# Antibody Fv mutations against an archaeal 4Fe-4S ferredoxin-type protein

A lysine on a strand near the C-terminus, two places from a glutamate, marked the binding site on the target, an archaeal 4Fe-4S ferredoxin-type domain-containing protein. All structures and binding changes below were predicted, not measured.

Target sequence: MQIYRLKINKNTCIGCNICVTSCPINFNQLKEMGYLTQENAVILVKNGMAYDIFTEGRTHNCDGCGVCVKFCPVSAIKLELLES

Starting Fv: VH: EVQLVESGGGLVQPGGSLRLSCAASGFTFSKHQMNWVRQAPGKGLEWVGEILNEPNGYTTHYAESVKGRFTISRDDSKNSLYLQMNSLKTEDTAVYYCARFTYYYNYYGSGEVKDVPWGQGTTVTVSS VL: DIVMTQTPLSLSVTPGQPASISCKSSQSLDDYPGYTDLNWVLQKPGQSPQRLIYEVSNRFSGVPDRFSGSGSGTDFTLKISRVEAEDVGVYYCMQDSWLLTFGQGTKLEIK

Predicted structure:
Amino acid sequence: MQIYRLKINKNTCIGCNICVTSCPINFNQLKEMGYLTQENAVILVKNGMAYDIFTEGRTHNCDGCGVCVKFCPVSAIKLELLES
Amino acid sequence: EVQLVESGGGLVQPGGSLRLSCAASGFTFSKHQMNWVRQAPGKGLEWVGEILNEPNGYTTHYAESVKGRFTISRDDSKNSLYLQMNSLKTEDTAVYYCARFTYYYNYYGSGEVKDVPWGQGTTVTVSS
Amino acid sequence: DIVMTQTPLSLSVTPGQPASISCKSSQSLDDYPGYTDLNWVLQKPGQSPQRLIYEVSNRFSGVPDRFSGSGSGTDFTLKISRVEAEDVGVYYCMQDSWLLTFGQGTKLEIK
């Protein structure tokens, strides 16, 4: 199984939420649930900073599609493969 | 077995150019970001730069000390990482290592996490 | 760039005694939720570097359990509970939060 983490440049991230809304997994959860939480999201913004949701037992993992990397207006995001 | 093997080092005059290669085996090279790290004689480790993978758009980043002079590239079909060094200075004299710092996270269970060993490095000497 | 500062830069230890190395980062290495991008690297004399510890406290396979890492935020520590002759070398902390940077290194010697 392929699992990715997202790394965020804390010095350049502006907390704009573009990565949150552009993530296809997040988008599908927004359509189904109407909201995002740490349980159903891959990436969120907290305190003006984007962060990936990487906790044991979450049901939705980043699949490495790269949409958030491409659309980040300040190029503050990269993917890193975590495989087990 | 997992291996990284650097080559292409040598003696070069200031202002010259040199191209280093790194051959990777034993893992799926194309899925991992790769790094160059150097060590000047008697000094500590210094990160030179990185090249990311295809989902990251093959983006490169460089240490300020080499930006504009060094270019990192990769050929995923050949499992190879390259470092093109131009406008070389005496302070670029070092052993150059290629490295993979990503590791397999054991998200769903316990188990030993193996690292990728560094290669032996290749020596670049910039001298008159 | 994230600056990594190690103390001490040199350490001389009697075999069997503990050793402790401190590393401070110029900004928090904590990543939400709950992992921290701090590694420890050892370079033994005449050898290539090898990683010992990832994510503050996790040993890579083959690393003896006398090595332990701790810390959070900006302050980190590597401890060796009982130094052996084979532990001689230079120890580096390394962050991989954004880009990579190394500390200056701590040379461990046996008295």

Numbering is sequential along each chain. Binder residues carry VH or VL, and unprefixed residues belong to the target. In the starting design, that lysine, Lys78, paired with VH Glu50, while Glu80 hydrogen-bonded to VH Gln33. Acidic VL residues met Arg5 and Lys7. Each variant was built on the current lead, the best design up to that point.

1. Making VH N56Y sent predicted binding sharply down. In CDR-H2, VH Asn56 had rested against Lys78 and Leu79 and hydrogen-bonded to the Leu79 backbone. The variant could not be placed reliably on the target, so its contacts were uncertain. A bulky ring may not have fitted where the short amide reached the strand.

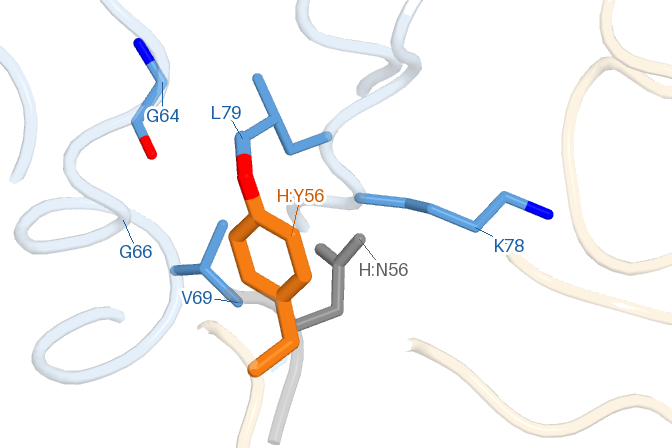
VH N56Y near Lys78 and Leu79, with the old side chain gray, the new one orange and target residues blue. Each close-up shows one of several predicted models, with close polar atoms joined by dashes; some don't hold up in repeat predictions, and the text doesn't count them.

2. For the VH G57Y variant, the computed strength of binding grew. Glycine had made no stable contact, whereas tyrosine lay against Gly66, Val69 and Lys70 and hydrogen-bonded to the Gly66 backbone. Covering this helix and the loop before it probably outweighed the contacts VH Tyr107 lost with Phe54 and Thr55. This became the current lead.

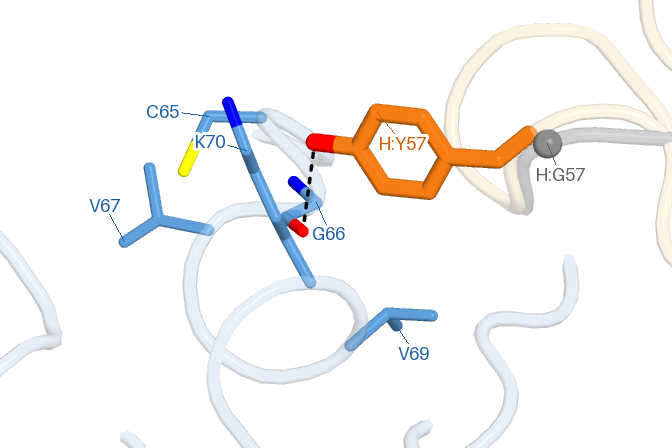
VH G57Y beside Gly66, Val69 and Lys70.

3. Per the model, VH Y107P probably lowered affinity. In the current lead, this CDR-H3 tyrosine touched Arg58 and Thr59 and hydrogen-bonded to the Thr59 backbone. Proline touched only Glu56. Its short, nonpolar ring apparently could not replace the tyrosine's reach, and the mutation was dropped.

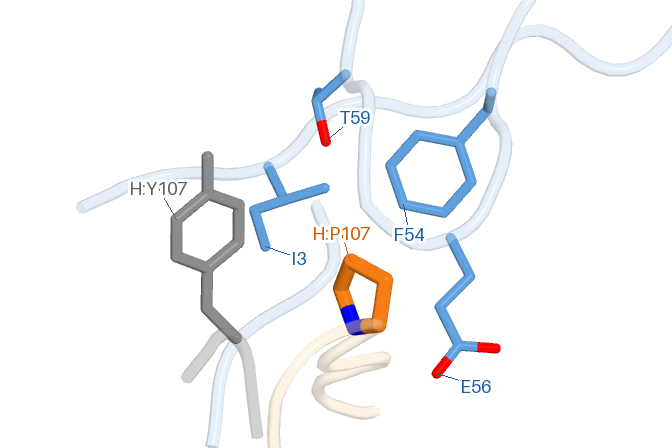
VH Y107P near Glu56 and Thr59, with the old binder laid onto the new pose.

4. With VH Y104K, predicted binding stayed about where it was. Tyrosine had leaned on Glu83 and Ser84 at the target's C-terminus. Lysine kept the Glu83 contact but formed no salt bridge, suggesting that neither the ring nor a positive charge offered much here. The current lead was unchanged.

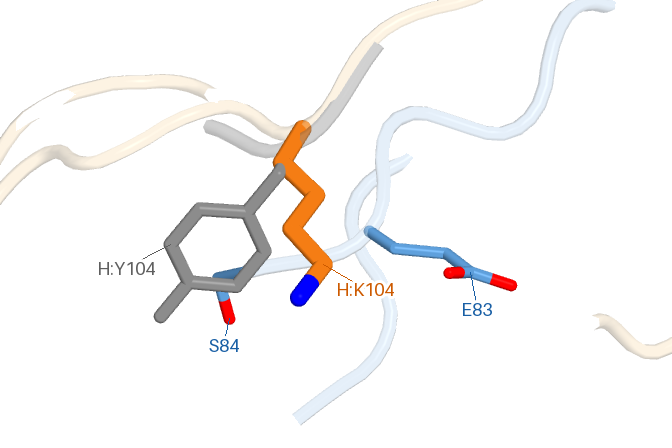
VH Y104K beside Glu83 and Ser84.

5. For the VL P33N variant, modelled binding grew much stronger. The CDR-L1 proline had only grazed Asp52 and Phe54. Asparagine settled against Asp52 and hydrogen-bonded to both it and the Leu6 backbone, bonds that a proline side chain cannot make. Next door, VL Tyr32 gained contact with Lys46 and a hydrogen bond to Asn47, although VL Asp31 lost its salt bridge to Arg5. The new polar network likely drove the gain, and the mutation was carried forward.

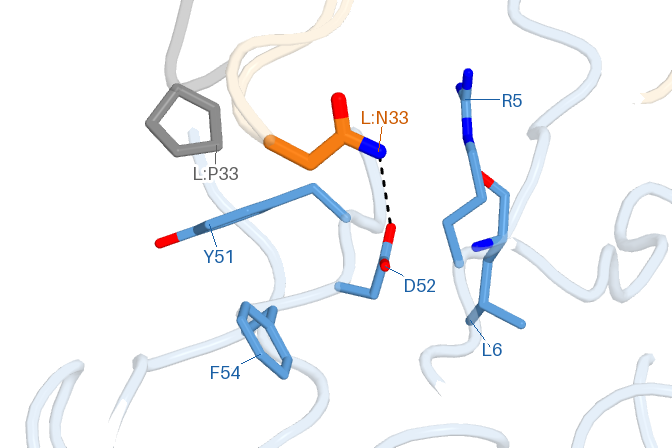
VL P33N near Leu6, Asp52 and Phe54.

6. The model indicated that VL D31I probably lowered affinity a great deal. Aspartate had only brushed Lys10 and Tyr51, and isoleucine made no lasting contact, so the direct contacts did not explain the loss. Elsewhere, VL Asp37 gained a salt bridge to Lys7, but it and VL Asp96 also sat near Glu80, a possible source of repulsion.

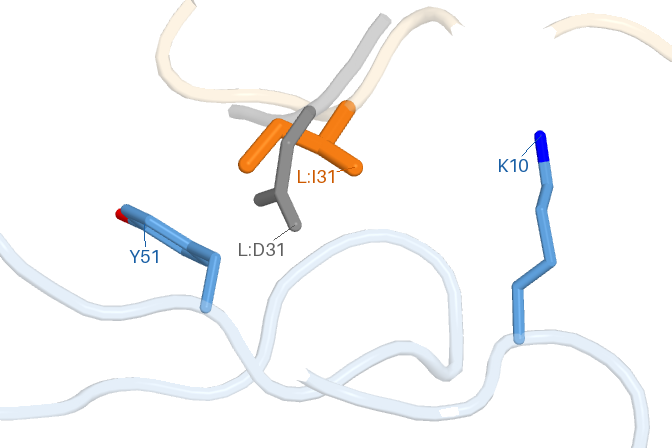
VL D31I with Lys10 and Tyr51.

7. Making VH Q33N left expected binding essentially level. Glutamine in CDR-H1 had hydrogen-bonded to Glu80, and the shorter asparagine bonded to the Leu79 backbone instead. One neutral hydrogen bond seemed to substitute for the other. The current lead kept glutamine.

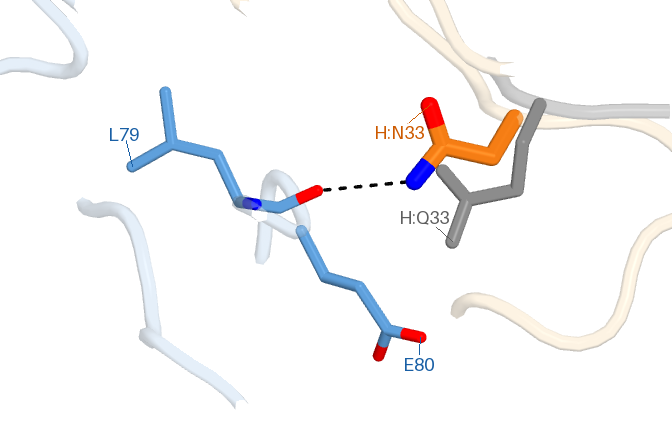
VH Q33N beside Leu79 and Glu80.

8. For the VL Y35P variant, the predicted strength of binding shrank. Tyrosine had lain against Arg5 and Leu82. Proline touched Arg5 and Phe54 and bonded to Arg5 through its own backbone. Despite some gains nearby, the VL Asn33 hydrogen bond to Asp52 and the VL Glu55 salt bridge to Arg5 disappeared, perhaps because proline's restricted backbone reshaped CDR-L1.

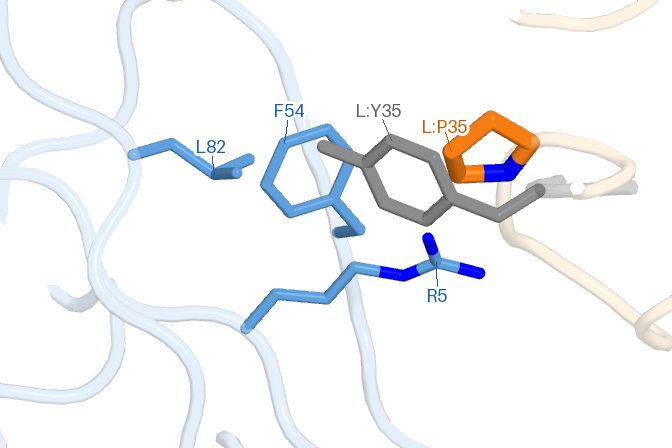
VL Y35P near Arg5, Phe54 and Leu82.

9. Per the model, VH L52W probably cut affinity steeply. Leucine had sat against Lys78. Tryptophan touched both Lys78 and Glu80, but the salt bridges from VH Glu50 to Lys78 and from VL Glu55 to Arg5 were lost, as was the VL Trp98 contact with Ile77. The large indole likely crowded a closely fitted region.

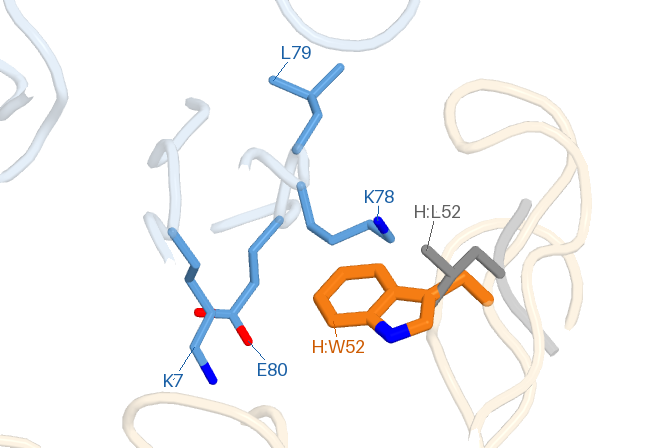
VH L52W beside Lys78 and Glu80.

10. When VH T102R was made, computed binding went down. Threonine had rested on Glu80. Arginine formed a salt bridge with it and reached Leu81 and Leu82, but also brought positive charge close to Arg5 and Lys7, while VL Glu55 lost its pairing with Arg5. Repulsion from these basic neighbours may have cost more than the new bridge supplied.

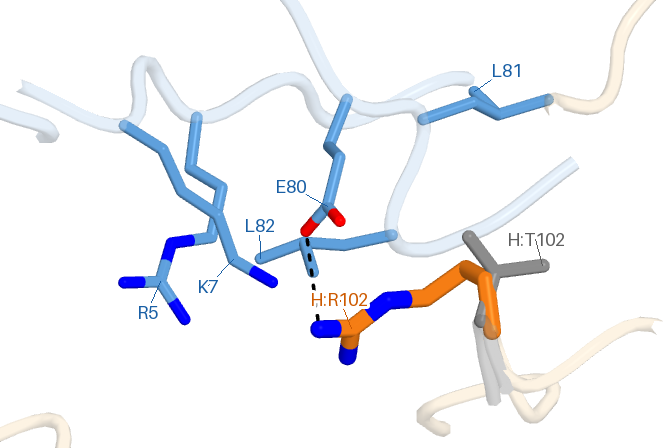
VH T102R among Arg5, Lys7 and Glu80.

11. For the VH E50I variant, modelled binding weakened. Glutamate had formed a salt bridge with Lys78, whereas isoleucine had no consistent partner on the target. VH Gln33 picked up a hydrogen bond to Lys78, but a neutral amide was apparently a poor replacement for an opposite charge.

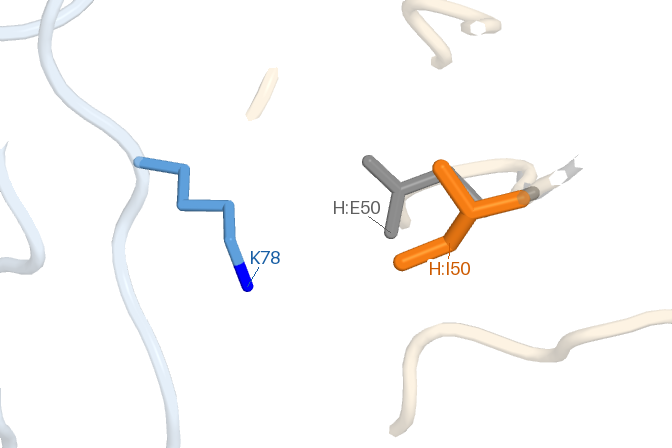
VH E50I with Lys78.

12. According to the model, VH Y103H probably boosted affinity. Both rings lay against Leu82, but with histidine the main chain also hydrogen-bonded to the Glu83 backbone. VH Thr102 shifted from Glu80 to Glu83, and VH Tyr105 gained contact with Phe54 and a hydrogen bond to Glu56. The smaller ring may have let CDR-H3 settle along the target's tail. This variant became the current lead.

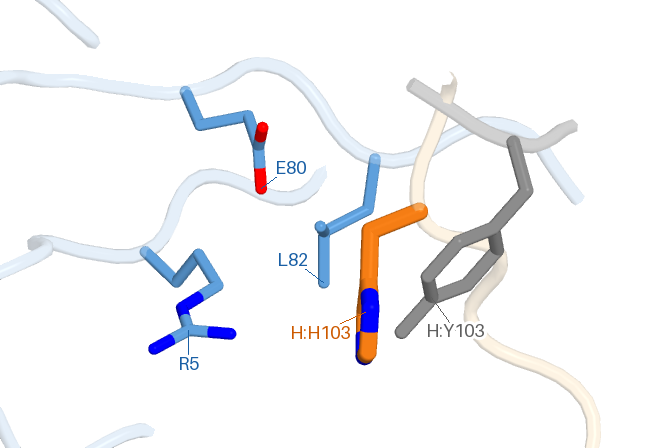
VH Y103H near Arg5, Glu80 and Leu82.

13. Making VH Y57L brought predicted binding down. Tyrosine had covered Gly66, Val69 and Lys70 and bonded to the Gly66 backbone, while leucine only skimmed Lys70. The backbone bond between VH His103 and Glu83 also went. Together with the earlier glycine, this suggested that the position rewarded tyrosine's reach and hydrogen bonding over hydrophobicity alone.

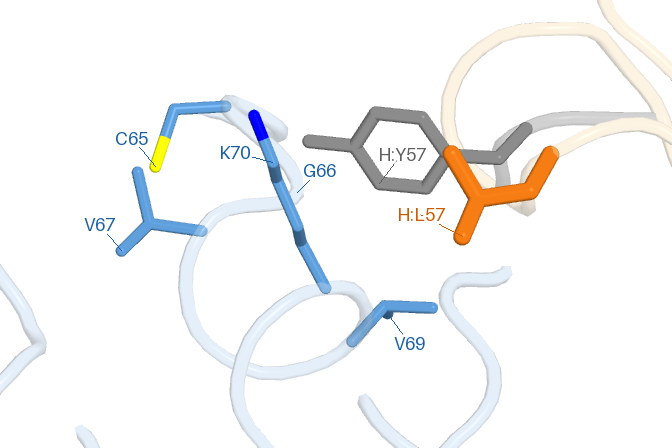
VH Y57L beside Gly66, Val69 and Lys70.

14. For the VH Q33R variant, the expected strength of binding shrank greatly. Arginine replaced glutamine's hydrogen bond to Glu80 with a salt bridge, but lay close to the positive Lys78. VL Asp37 also switched from Arg5 to Lys7. Since neutral asparagine had been tolerated here, the added charge and length were the likely problems.

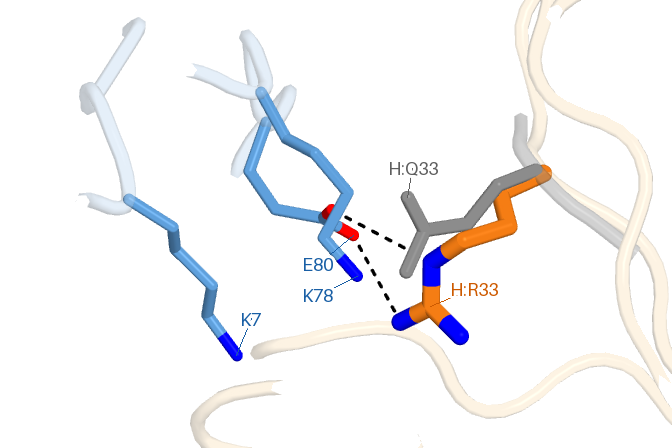
VH Q33R near Lys7, Lys78 and Glu80.

15. Per the model, VL W98T probably reduced affinity severely. The CDR-L3 tryptophan had spanned two segments of the target, Lys7 to Asn9 and Ala76 to Lys78. Threonine made only a glancing contact with Asn9 and was presumably too small to cover that surface. VH Tyr57 also stopped resting on Gly66, and VL Asn33 lost its bond to Leu6.

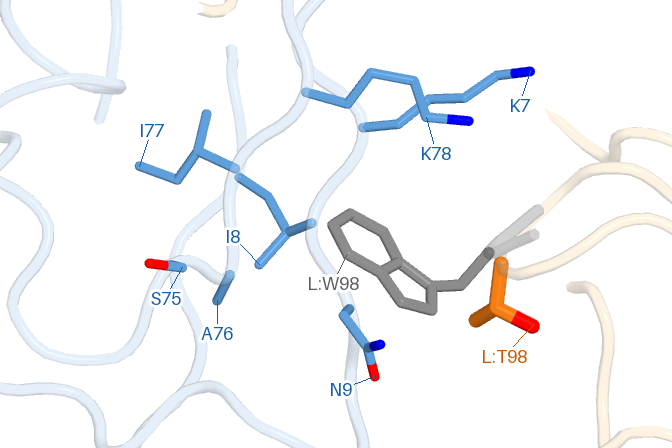
VL W98T with Lys7 to Asn9 and Ser75 to Lys78.

16. With VL D96L, computed binding fell. Aspartate had held Lys7 through both a salt bridge and a hydrogen bond from its own backbone, and leucine kept only the latter. VL Asp37 paired with Lys7 instead, but hydrogen bonds from VL Asn33 to Leu6 and VH Tyr105 to Glu56 were lost. The acidic side chain therefore seemed to matter beyond the backbone bond.

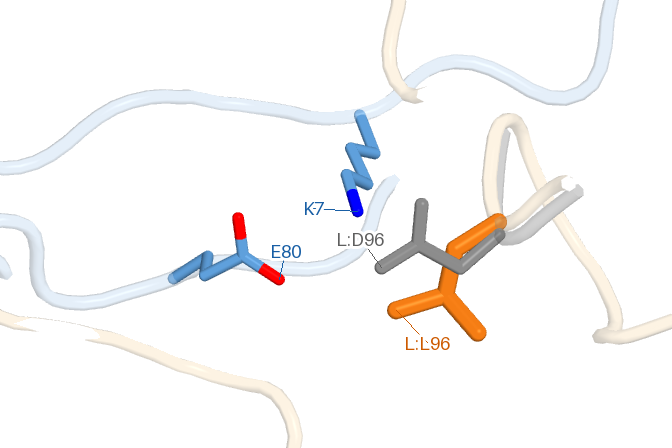
VL D96L beside Lys7 and Glu80.

17. For the VH P55K variant, predicted binding became far weaker. Proline had lightly touched Gly64, Gly66, Val69 and Leu79. Lysine bonded to the Gly64 backbone and lay against Leu79, yet VH Tyr57 no longer rested on Gly66 and VH His32 lost its hold on Glu83. Proline may have contributed mainly by maintaining the shape of CDR-H2.

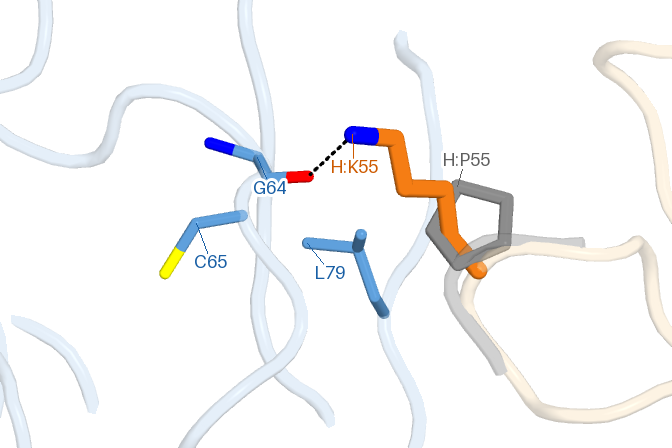
VH P55K near Gly64, Cys65 and Leu79.

The best design overall was VH G57Y + VH Y103H + VL P33N. It was predicted to bind far better than the starting Fv, with a confidently modelled interface.

Final Fv: VH: EVQLVESGGGLVQPGGSLRLSCAASGFTFSKHQMNWVRQAPGKGLEWVGEILNEPNYYTTHYAESVKGRFTISRDDSKNSLYLQMNSLKTEDTAVYYCARFTHYYNYYGSGEVKDVPWGQGTTVTVSS VL: DIVMTQTPLSLSVTPGQPASISCKSSQSLDDYNGYTDLNWVLQKPGQSPQRLIYEVSNRFSGVPDRFSGSGSGTDFTLKISRVEAEDVGVYYCMQDSWLLTFGQGTKLEIK

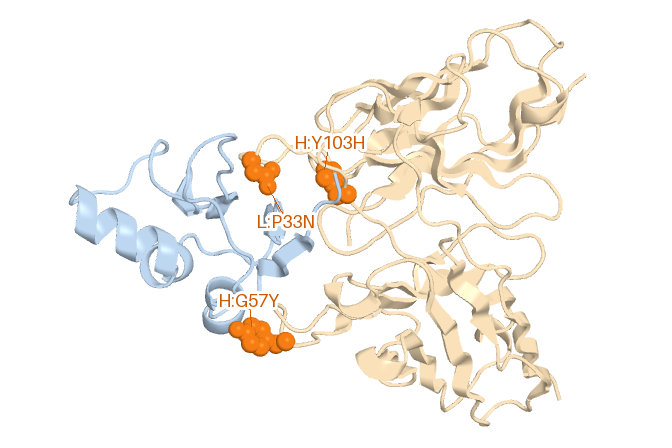
The final complex, with the target pale blue, the binder pale orange and side chains that differ from the start as orange spheres.

The predictions favored a broad aromatic at VL 98 to span the two target segments, and acids at VH 50 and VL 96 to pair with Lys78 and Lys7. Around these, they preferred tyrosine at VH 57 against the helix, asparagine at VL 33 for Leu6 and Asp52, asparagine at VH 56 for the Leu79 backbone, and histidine at VH 103 along the tail. VH 33 accepted either neutral amide, and VH 104 tolerated lysine.

They disfavored arginine at VH 33 or VH 102, where reaching Glu80 also meant approaching its basic neighbours. They likewise went against large rings at VH 52 and VH 56, and proline in place of VL Tyr35 or VH Tyr107. Sparse contact did not make a position free to change: VH Pro55 and VL Asp31 hardly met the target, yet the replacement tried at each was predicted to be very costly.